# A helical minibinder against the phosphatase PrpC

A phenylalanine on one of the target's helices is the landmark of this site, lying where two helices of the starting binder come down side by side. The target is the serine/threonine protein phosphatase PrpC from Desulfofustis glycolicus, and the binder has 73 residues. All structures here are models, and every gain, loss or unchanged result is estimated by computation rather than measured.

Target sequence: MVMKEQHLTIDAAGGSRKGVGRRRNEDRFLVQTIGDSTLLAVSDGMGGHPAGDIAAEDILKSLSAREEDISDPLSFLIAAVASAEASILKRVERNTELTGMGATITAALIRASEVFWVHVGDSRLYLFRDGKMQQITKDQSFLQDFIDDGTLTPQQAAEHPMAHVLDQCVGCAEAVPESGAFSIVTGDLLLLCTDGVYRYVGETEIGNLLNTSGDASDQVDRLLKLAVRAGTRDDATAVVAVL

Starting binder: QEEIIEDFEFEIIKLKKLFRKARKGGHDATDRALEDFERFAKAVEDEDLDEDEKEMILEALRRFKRKLRKAIQ

This is the structural model for those sequences.
């Protein structure tokens, strides 16, 4: 009898909701199995339609590798971001009407008991463990330098008119991604989301929701509904993985 | 009113990129960064915004300009 090789299946799902009054949703998400790995991503497009849509799609296309042998997860993720940046810049060179196109990226690759991640912008990766939320990524926002030097408290920055302004995006030339890795255990959840979720729903409320029963799809649906109830007018996108 | 910030977001990112280049010693990049910064600050001053929000934005821009000037000295 020949035993069929089994790949571990992660309970993961994503969802997105167009913002109120927007013509098109400029957020994108990815949930994909690549070999023995699970790839998760969210991207928030900027530069208006169709420029923002194209930027977000280009980034996710770069991450959708056909190869099942990813020897170095961090190098893979960083290279995908660099490739997407080059593609976006080339599009602008060919069509200057696309000037200003760009997108955020937060991506995580789960392999065995490790998560590898890459980040540009202000979408977020959270770890939910033992009833507690931990933000893994640091927002690359304009005001972060003022938080770091003590000019603004984190609360003052969050309430500032420029709170949403990015420091970096993919497609904005010379993006400097952050990346890292951490270990996971059974019972952990990962949440990737765009600012349409977390800007309107506080971490305590997100954590209470993730602490309820349900599969990843249920969690995503509830989270997006919560964002709408909290008053988000932005595109809102979430990806959840139950580990 | 928040639309002015969204309209200039790409320009703000460009300013931050030029600031990083200025820290690496590029005189032309520094001059362009200061010119772009002044154009954005002027656009905010001229915009019909809530006065408290306008002052918060302008103060943030002035502090960023000060950081840029210190970086090139």
């Amino acid at each position: 009898m020949v035993m069929k090789e089994q790949h571990l299946t992660i309970d993961a799902a994503g969802g997105s909701r167009k913002g109120v009054g927007r013509r098109r949703n400029e957020d994108r998400f990815l949930v994909q199995t690549i070999g023995d790995s699970t790839l998760l991503a969210v991207s928030d497009g900027m530069g208006g339609h169709p420029a923002g849509d194209i930027a977000a799609e280009d980034i996710l296309k770069s991450l959708s590798a056909r190869e099942e042998d990813i020897s170095d997860p961090l190098s893979f993720l960083i290279a995908a971001v660099a490739s997407a940046e080059a593609s976006i810049l080339k599009r602008v060179e060919r069509n200057t009407e696309l000037t200003g196109m760009g997108a955020t990226i937060t991506a995580a690759l789960i392999r065995a008991s490790e998560v590898f991640w890459v980040h540009v912008g202000d979408s977020r990766l959270y770890l939910f463990r033992d009833g507690k939320m931990q933000q893994i990524t640091k927002d690359q926002s304009f005001l972060q330098d003022f938080i770091d030097d003590g000019t603004l408290t984190p609360q003052q920055a969050a309430e500032h008119p420029m709170a949403h302004v990015l420091d970096q995006c993919v497609g904005c030339a010379e993006a400097v991604p952050e990346s890292g890795a951490f270990s996971i255990v059974t019972g952990d959840l990962l949440l990737l989301c765009t600012d349409g979720v977390y800007r309107y729903v506080g971490e305590t409320e997100i954590g209470n929701l993730l602490n309820t029963s349900g599969d990843a799809s249920d969690q995503v649906d509830r989270l997006l509904k919560l964002a709408v109830r909290a008053g988000t007018r932005d595109d809102a996108t979430a990806v959840v993985a139950v580990l | 009113q928040e639309e002015i910030i969204e309209d200039f977001e790409f320009e703000i990112i460009k300013l931050k990129k030029l600031f990083r280049k200025a820290r690496k010693g590029g005189h032309d990049a520094t001059d362009r960064a200061l010119e772009d910064f002044e154009r954005f600050a002027k656009a905010v001053e001229d915009e019909d915004l809530d006065e408290d929000e306008k002052e918060m934005i302008l103060e943030a821009l002035r502090r960023f300009k000060r950081k840029l000037r210190k970086a090139i000295q």

That phenylalanine is target F142, contacted at the outset by binder I12 and K16 from helix 1 and F64 from helix 3. Helix 1 also follows the target's loop residues from V165 to E174, while helix 3 meets target H160, P161, M162 and F146. Each design makes two substitutions in the baseline, the best binder so far, and is compared with it. Substitutions always refer to the binder.

## Design 1: E53D + M56Q

Both positions are in helix 3. E53 rests against target P161, and M56 lies on target H160 and P161, with a backbone hydrogen bond to H160.

Predicted affinity is essentially unchanged, and the starting binder remains the baseline. D53 and Q56 reproduce the old contacts, suggesting that this patch accepts a shorter acid and a more polar neighbor.

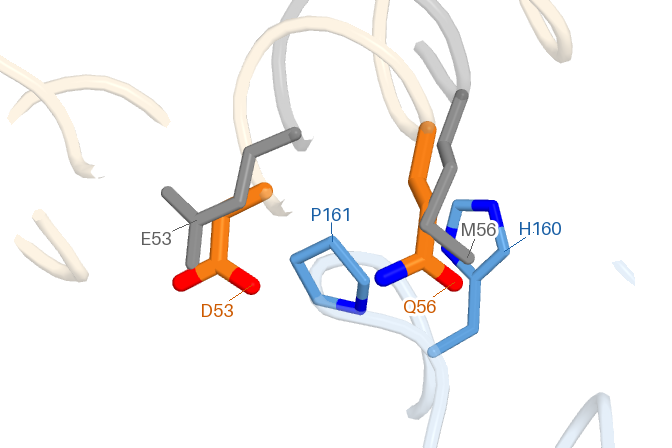
E53D + M56Q beside target H160 and P161, with old side chains in gray, new ones in orange and target residues in blue. Here and below, any dashes link polar atoms that lie close in one sampled model; the description keeps to bonds found in a majority of the models.

## Design 2: R20L + F64M

R20 forms a salt bridge with target D167, and F64 leans on target F142.

Predicted binding is about as strong as before, so the baseline stays. L20 makes no lasting target contact, while M64 still reaches F142. Binder I12 picks up target M162, though I13 and K16 lose some packing. The salt bridge seems dispensable here, and a flexible hydrophobic chain can apparently stand in for the ring at 64.

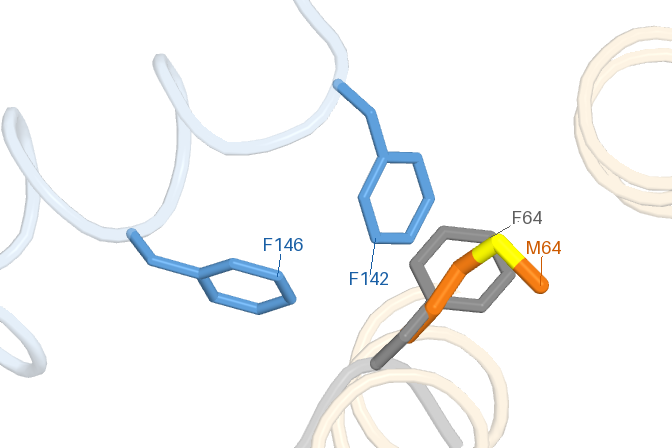
F64M with target F142 and F146.

## Design 3: E9V + E53D

E9 lies against target M46 and V165 and hydrogen-bonds to the backbone of target L166. E53 touches target P161.

The result is a large predicted loss, and the pair is dropped. The model cannot place this binder reliably, so its contacts are unknown. Because E53D was tolerated in design 1, suspicion falls on valine, which is short, favors helices less and has no polar group to offer the target's backbone.

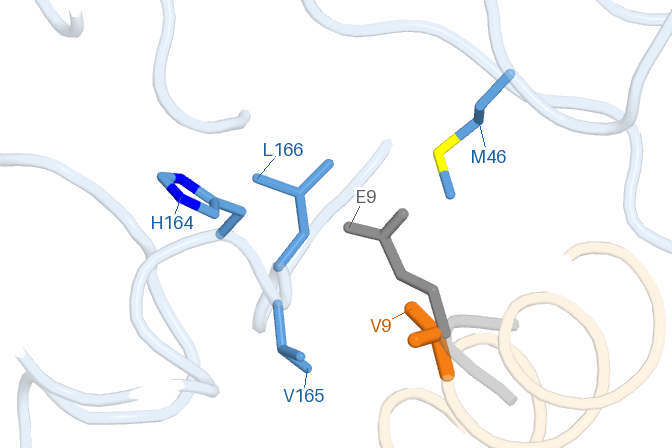
E9V with target M46, H164, V165 and L166.

## Design 4: R20N + F40W

R20 pairs with target D167, while F40, in helix 2, only grazes target M162.

Predicted affinity holds roughly level, and neither substitution is kept. N20 and W40 both lack steady contact with the target. Binder L61 gains target M162, while I12 and I13 give up some packing. Once again, removing the bridge to D167 has no evident cost.

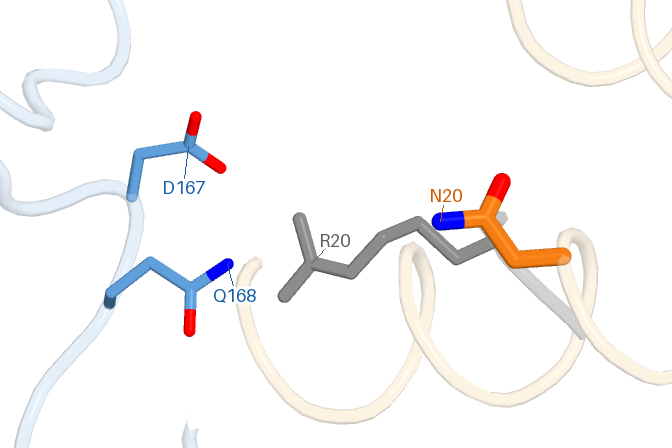
R20N with target D167 and Q168.

## Design 5: I13V + L61I

I13 sits among target M46, L166, D167, C169 and C172. L61 is at the fringe, brushing target F142 and M162.

Predicted binding is much weaker, and the baseline stands. No dependable binding arrangement emerges. Valine may underfill the space that isoleucine occupies, although a β-branched residue at 61 could also disturb helix 3.

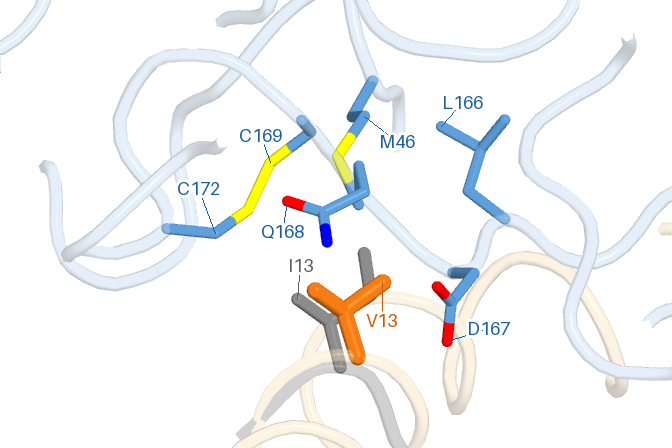
I13V with target M46, L166, D167, Q168, C169 and C172.

## Design 6: I13Y + L61M

The same positions change again: I13, nestled against the target's loop, and L61, with its glancing contacts to target F142 and M162.

Predicted affinity is lower, so these substitutions are set aside. Y13 retains target C169 and C172 but loses M46, L166 and D167, and M61 has no persistent contact. Binder E9, I12 and K16 also lose packing. One reading is that tyrosine seats poorly here, but the effect of L61M cannot be separated.

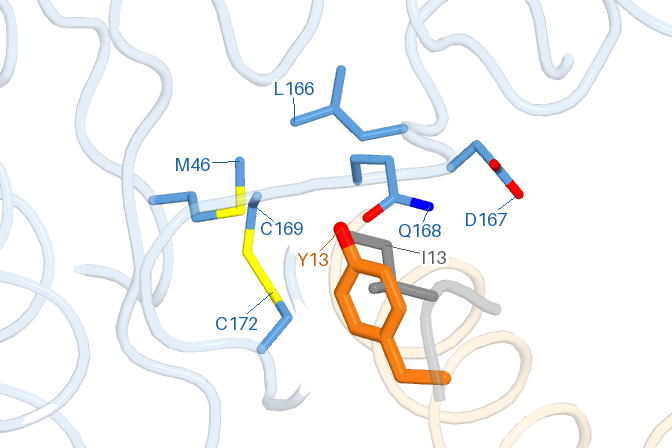
I13Y with target M46, L166, D167, Q168, C169 and C172.

## Design 7: I13F + R20K

I13 contacts target M46 and the loop around L166 and C169, and R20 bridges to target D167.

This pair gives a predicted gain and becomes the baseline. F13 lies against target L166, D167, Q168, C169 and C172, and K20 forms a salt bridge with target E174. Binder K16 exchanges its contacts with target F142 and D145 for packing against A173 and a hydrogen bond to the D167 backbone. Binder A60 now touches target F146.

Phenylalanine plausibly covers the loop well without having to accommodate tyrosine's hydroxyl. The new salt bridge may share the credit.

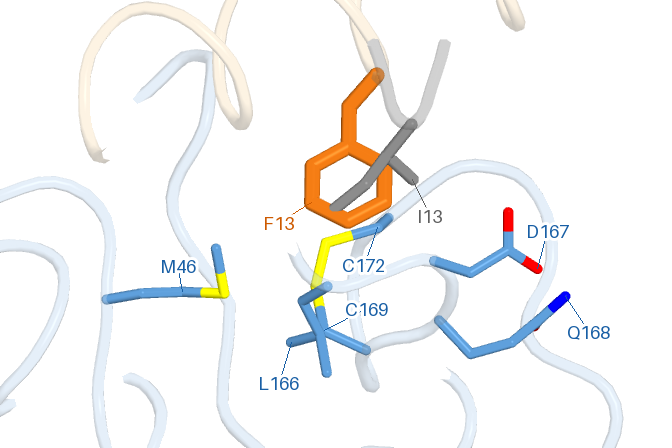
I13F with target M46, L166, D167, Q168, C169 and C172.

## Design 8: K20N + A60F

K20 pairs with target E174, and the small A60 touches target F146.

Predicted affinity is far lower, leaving design 7 as the baseline. The modelled complex is too uncertain to show contacts. Asparagine at 20 was tolerated in design 4, which points toward crowding by the rigid ring at 60. However, N20 now also removes the bridge to E174.

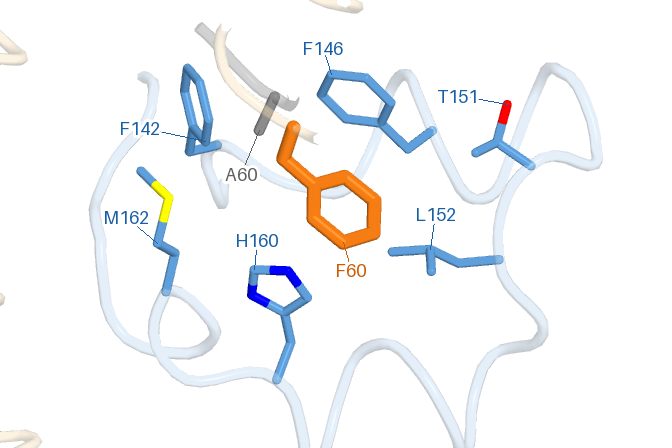
A60F with target F142, F146, T151, L152, H160 and M162.

## Design 9: E9D + A60Y

In this baseline, E9 contacts target M46, V165 and L166 and hydrogen-bonds to the L166 backbone. A60 meets target F146.

A large predicted loss follows, and the baseline is retained. The binder again has no trustworthy placement. Either substitution could be responsible: aspartate may be too short to reach the backbone, and tyrosine may crowd the site much as phenylalanine might.

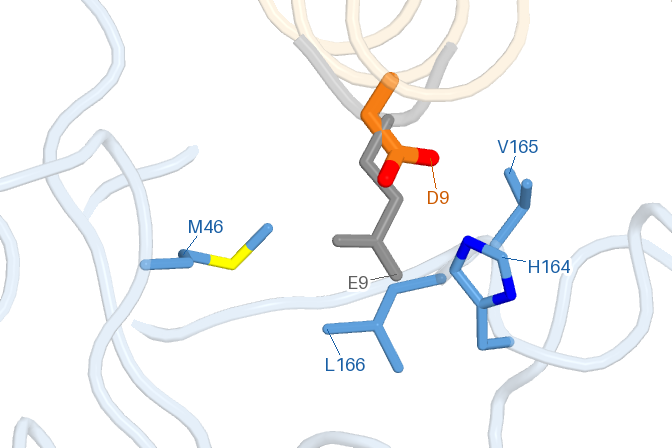
E9D with target M46, H164, V165 and L166.

## Design 10: F13W + F64V

F13 covers the target's L166 to C169 stretch and C172, while F64 rests on target F142.

Binding is predicted to be far weaker, and both substitutions are discarded. With no reliable complex to inspect, the explanation is tentative. Tryptophan may exceed the room at 13, and valine may fall short of F142, which the longer methionine could reach.

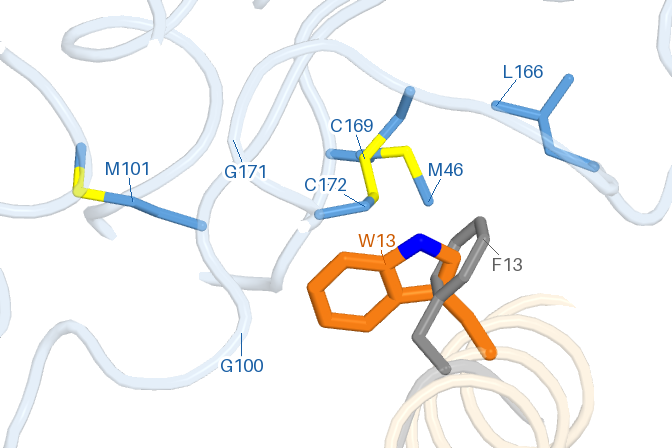
F13W with target M46, G100, M101, L166, C169, G171 and C172.

## Design 11: I12V + R63K

I12 touches target F142. R63 lies along target F146 and T151, hydrogen-bonds to T151 and forms a salt bridge with target D149.

The outcome is a predicted loss, so design 7 stays in place. V12 still meets F142, and K63 keeps the packing but neither polar interaction. The loss could reflect those missing bonds, valine's smaller hydrophobic surface, or both.

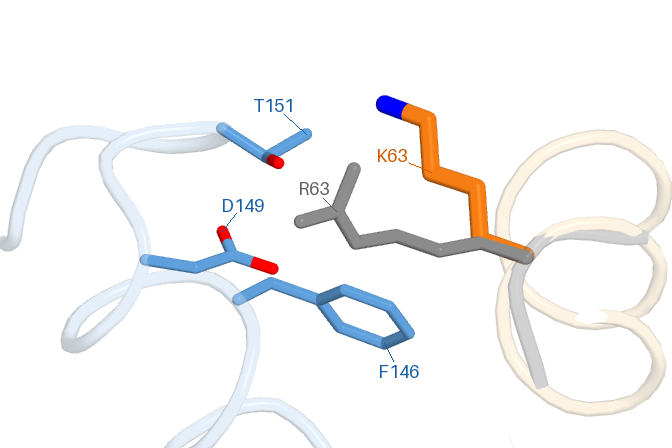
R63K with target F146, D149 and T151.

## Design 12: E9Q + A60I

E9 holds the backbone of target L166 and lies against target M46 and V165. A60 reaches only target F146.

Predicted binding is stronger, and this design takes over as the baseline. Q9 preserves the glutamate's contacts, while I60 extends to target F142, L143, F146, L152 and H160. Binder I12 gains target M162 and K67 gains target F146, although the salt bridges from R63 to target D149 and K67 to target D145 disappear.

Isoleucine probably fills a hydrophobic hollow that alanine leaves open and aromatic rings fit poorly. Glutamine keeps the reach and hydrogen bonding of glutamate without its charge, and may contribute too.

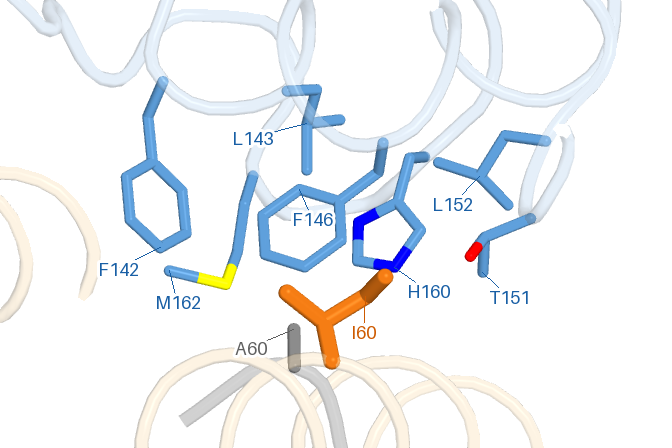
A60I with target F142, L143, F146, T151, L152, H160 and M162.

## Design 13: K17I + I60W

K17 has no stable target contact in this baseline. I60 occupies the hollow lined by target F142, L143, F146, L152 and H160.

Predicted affinity falls sharply, and design 12 remains the baseline. The binder shifts on the target, with W60 touching only F142 and F146 and I17 skimming target T99, G100, C172 and A173. Binder I12 loses target F142 and M162, and F13 loses target D167. Although K17I may play a part, every aromatic tried at 60 accompanies a large predicted loss, suggesting limited room.

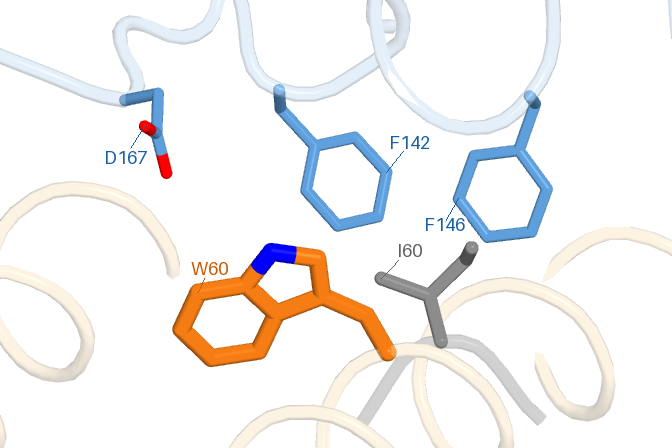
I60W with target F142, F146 and D167, the old binder overlaid on the new pose.

## Design 14: K20R + E53D

K20 forms a salt bridge with target E174, and E53 sits against target P161.

Predicted affinity is higher, making this the new baseline. R20 and D53 keep the same partners. Binder I5 gains target P161 and M162, while Q9 loses its packing but keeps its hydrogen bond. These contacts do not clearly explain the gain, particularly as E53D brought no evident benefit in design 1.

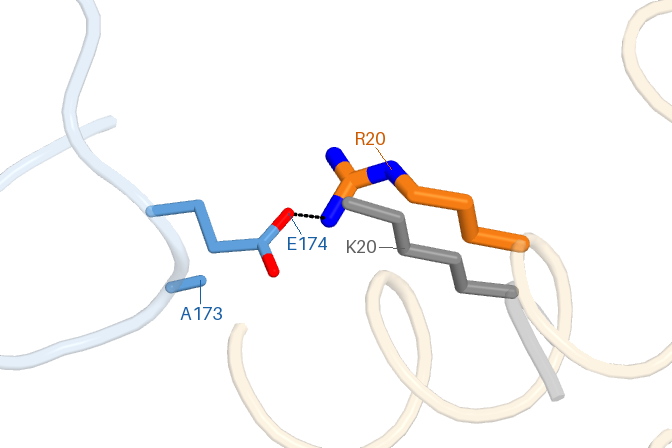
K20R with target A173 and E174.

## Design 15: E6D + R63K

E6 forms a salt bridge with target R199, and R63 lies against target F146 and T151.

There is no clear change in predicted binding, and the baseline is kept. D6 loses the bridge and merely brushes target H164, while K63 retains only T151. Unlike in design 11, R63 has no bridge to target D149 to lose, which may explain the milder result. The absence of I12V could explain it equally well.

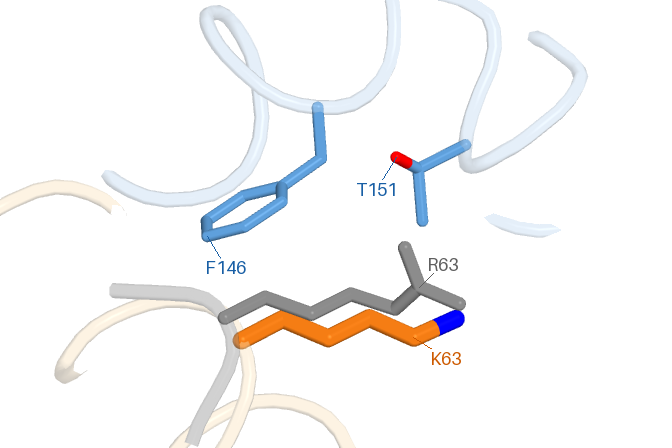
R63K with target F146 and T151.

## The resulting binder

Design 14 is the best overall, with much higher predicted affinity than the start and a confidently modelled interface. It carries E9Q + I13F + E53D + A60I, and position 20 has returned to arginine.

Final binder: QEEIIEDFQFEIFKLKKLFRKARKGGHDATDRALEDFERFAKAVEDEDLDEDDKEMILEILRRFKRKLRKAIQ

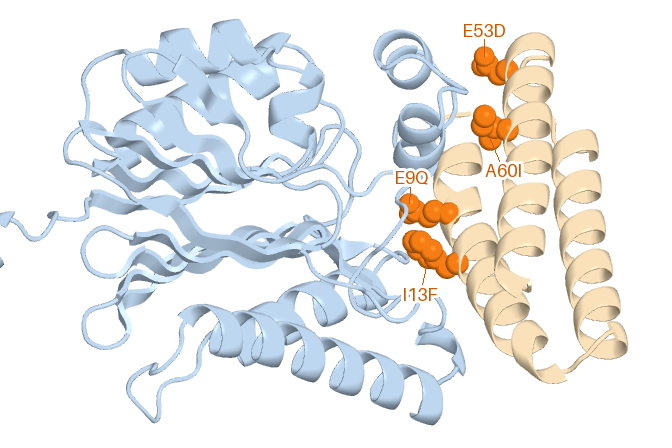
The final complex, with the target in pale blue, the binder in pale orange and side chains that differ from the start as orange spheres.

## What this target wants

The predictions favor two closely fitted hydrophobic anchors: phenylalanine at binder position 13, against the target's L166 to C172 loop, and isoleucine at 60, against target F146, L152 and H160. At 9 they favor a long polar side chain, glutamine or glutamate, that can hydrogen-bond to the backbone of target L166.

Around these, the modelled interface uses binder I12 and F64 on target F142, F10 on target M46, G47 and G100, and I5, D53, M56 and I57 around target P161. Methionine appears acceptable at 64, as does glutamine at 56. Complementary charges line the edges: binder K16 with target D167, R20 with E174, K67 with D149, and E2 and E6 with R199. The bridge from 6 seems expendable, as does the original one from 20 to D167.

The predictions argue against aromatics at 60, valine or aspartate at 9, and valine, tyrosine or tryptophan at 13, with further caution about valine at 12, 64 and isoleucine at 61. Because substitutions always come in pairs, these preferences are inferences, best supported where a pattern recurs, as with the aromatics at 60.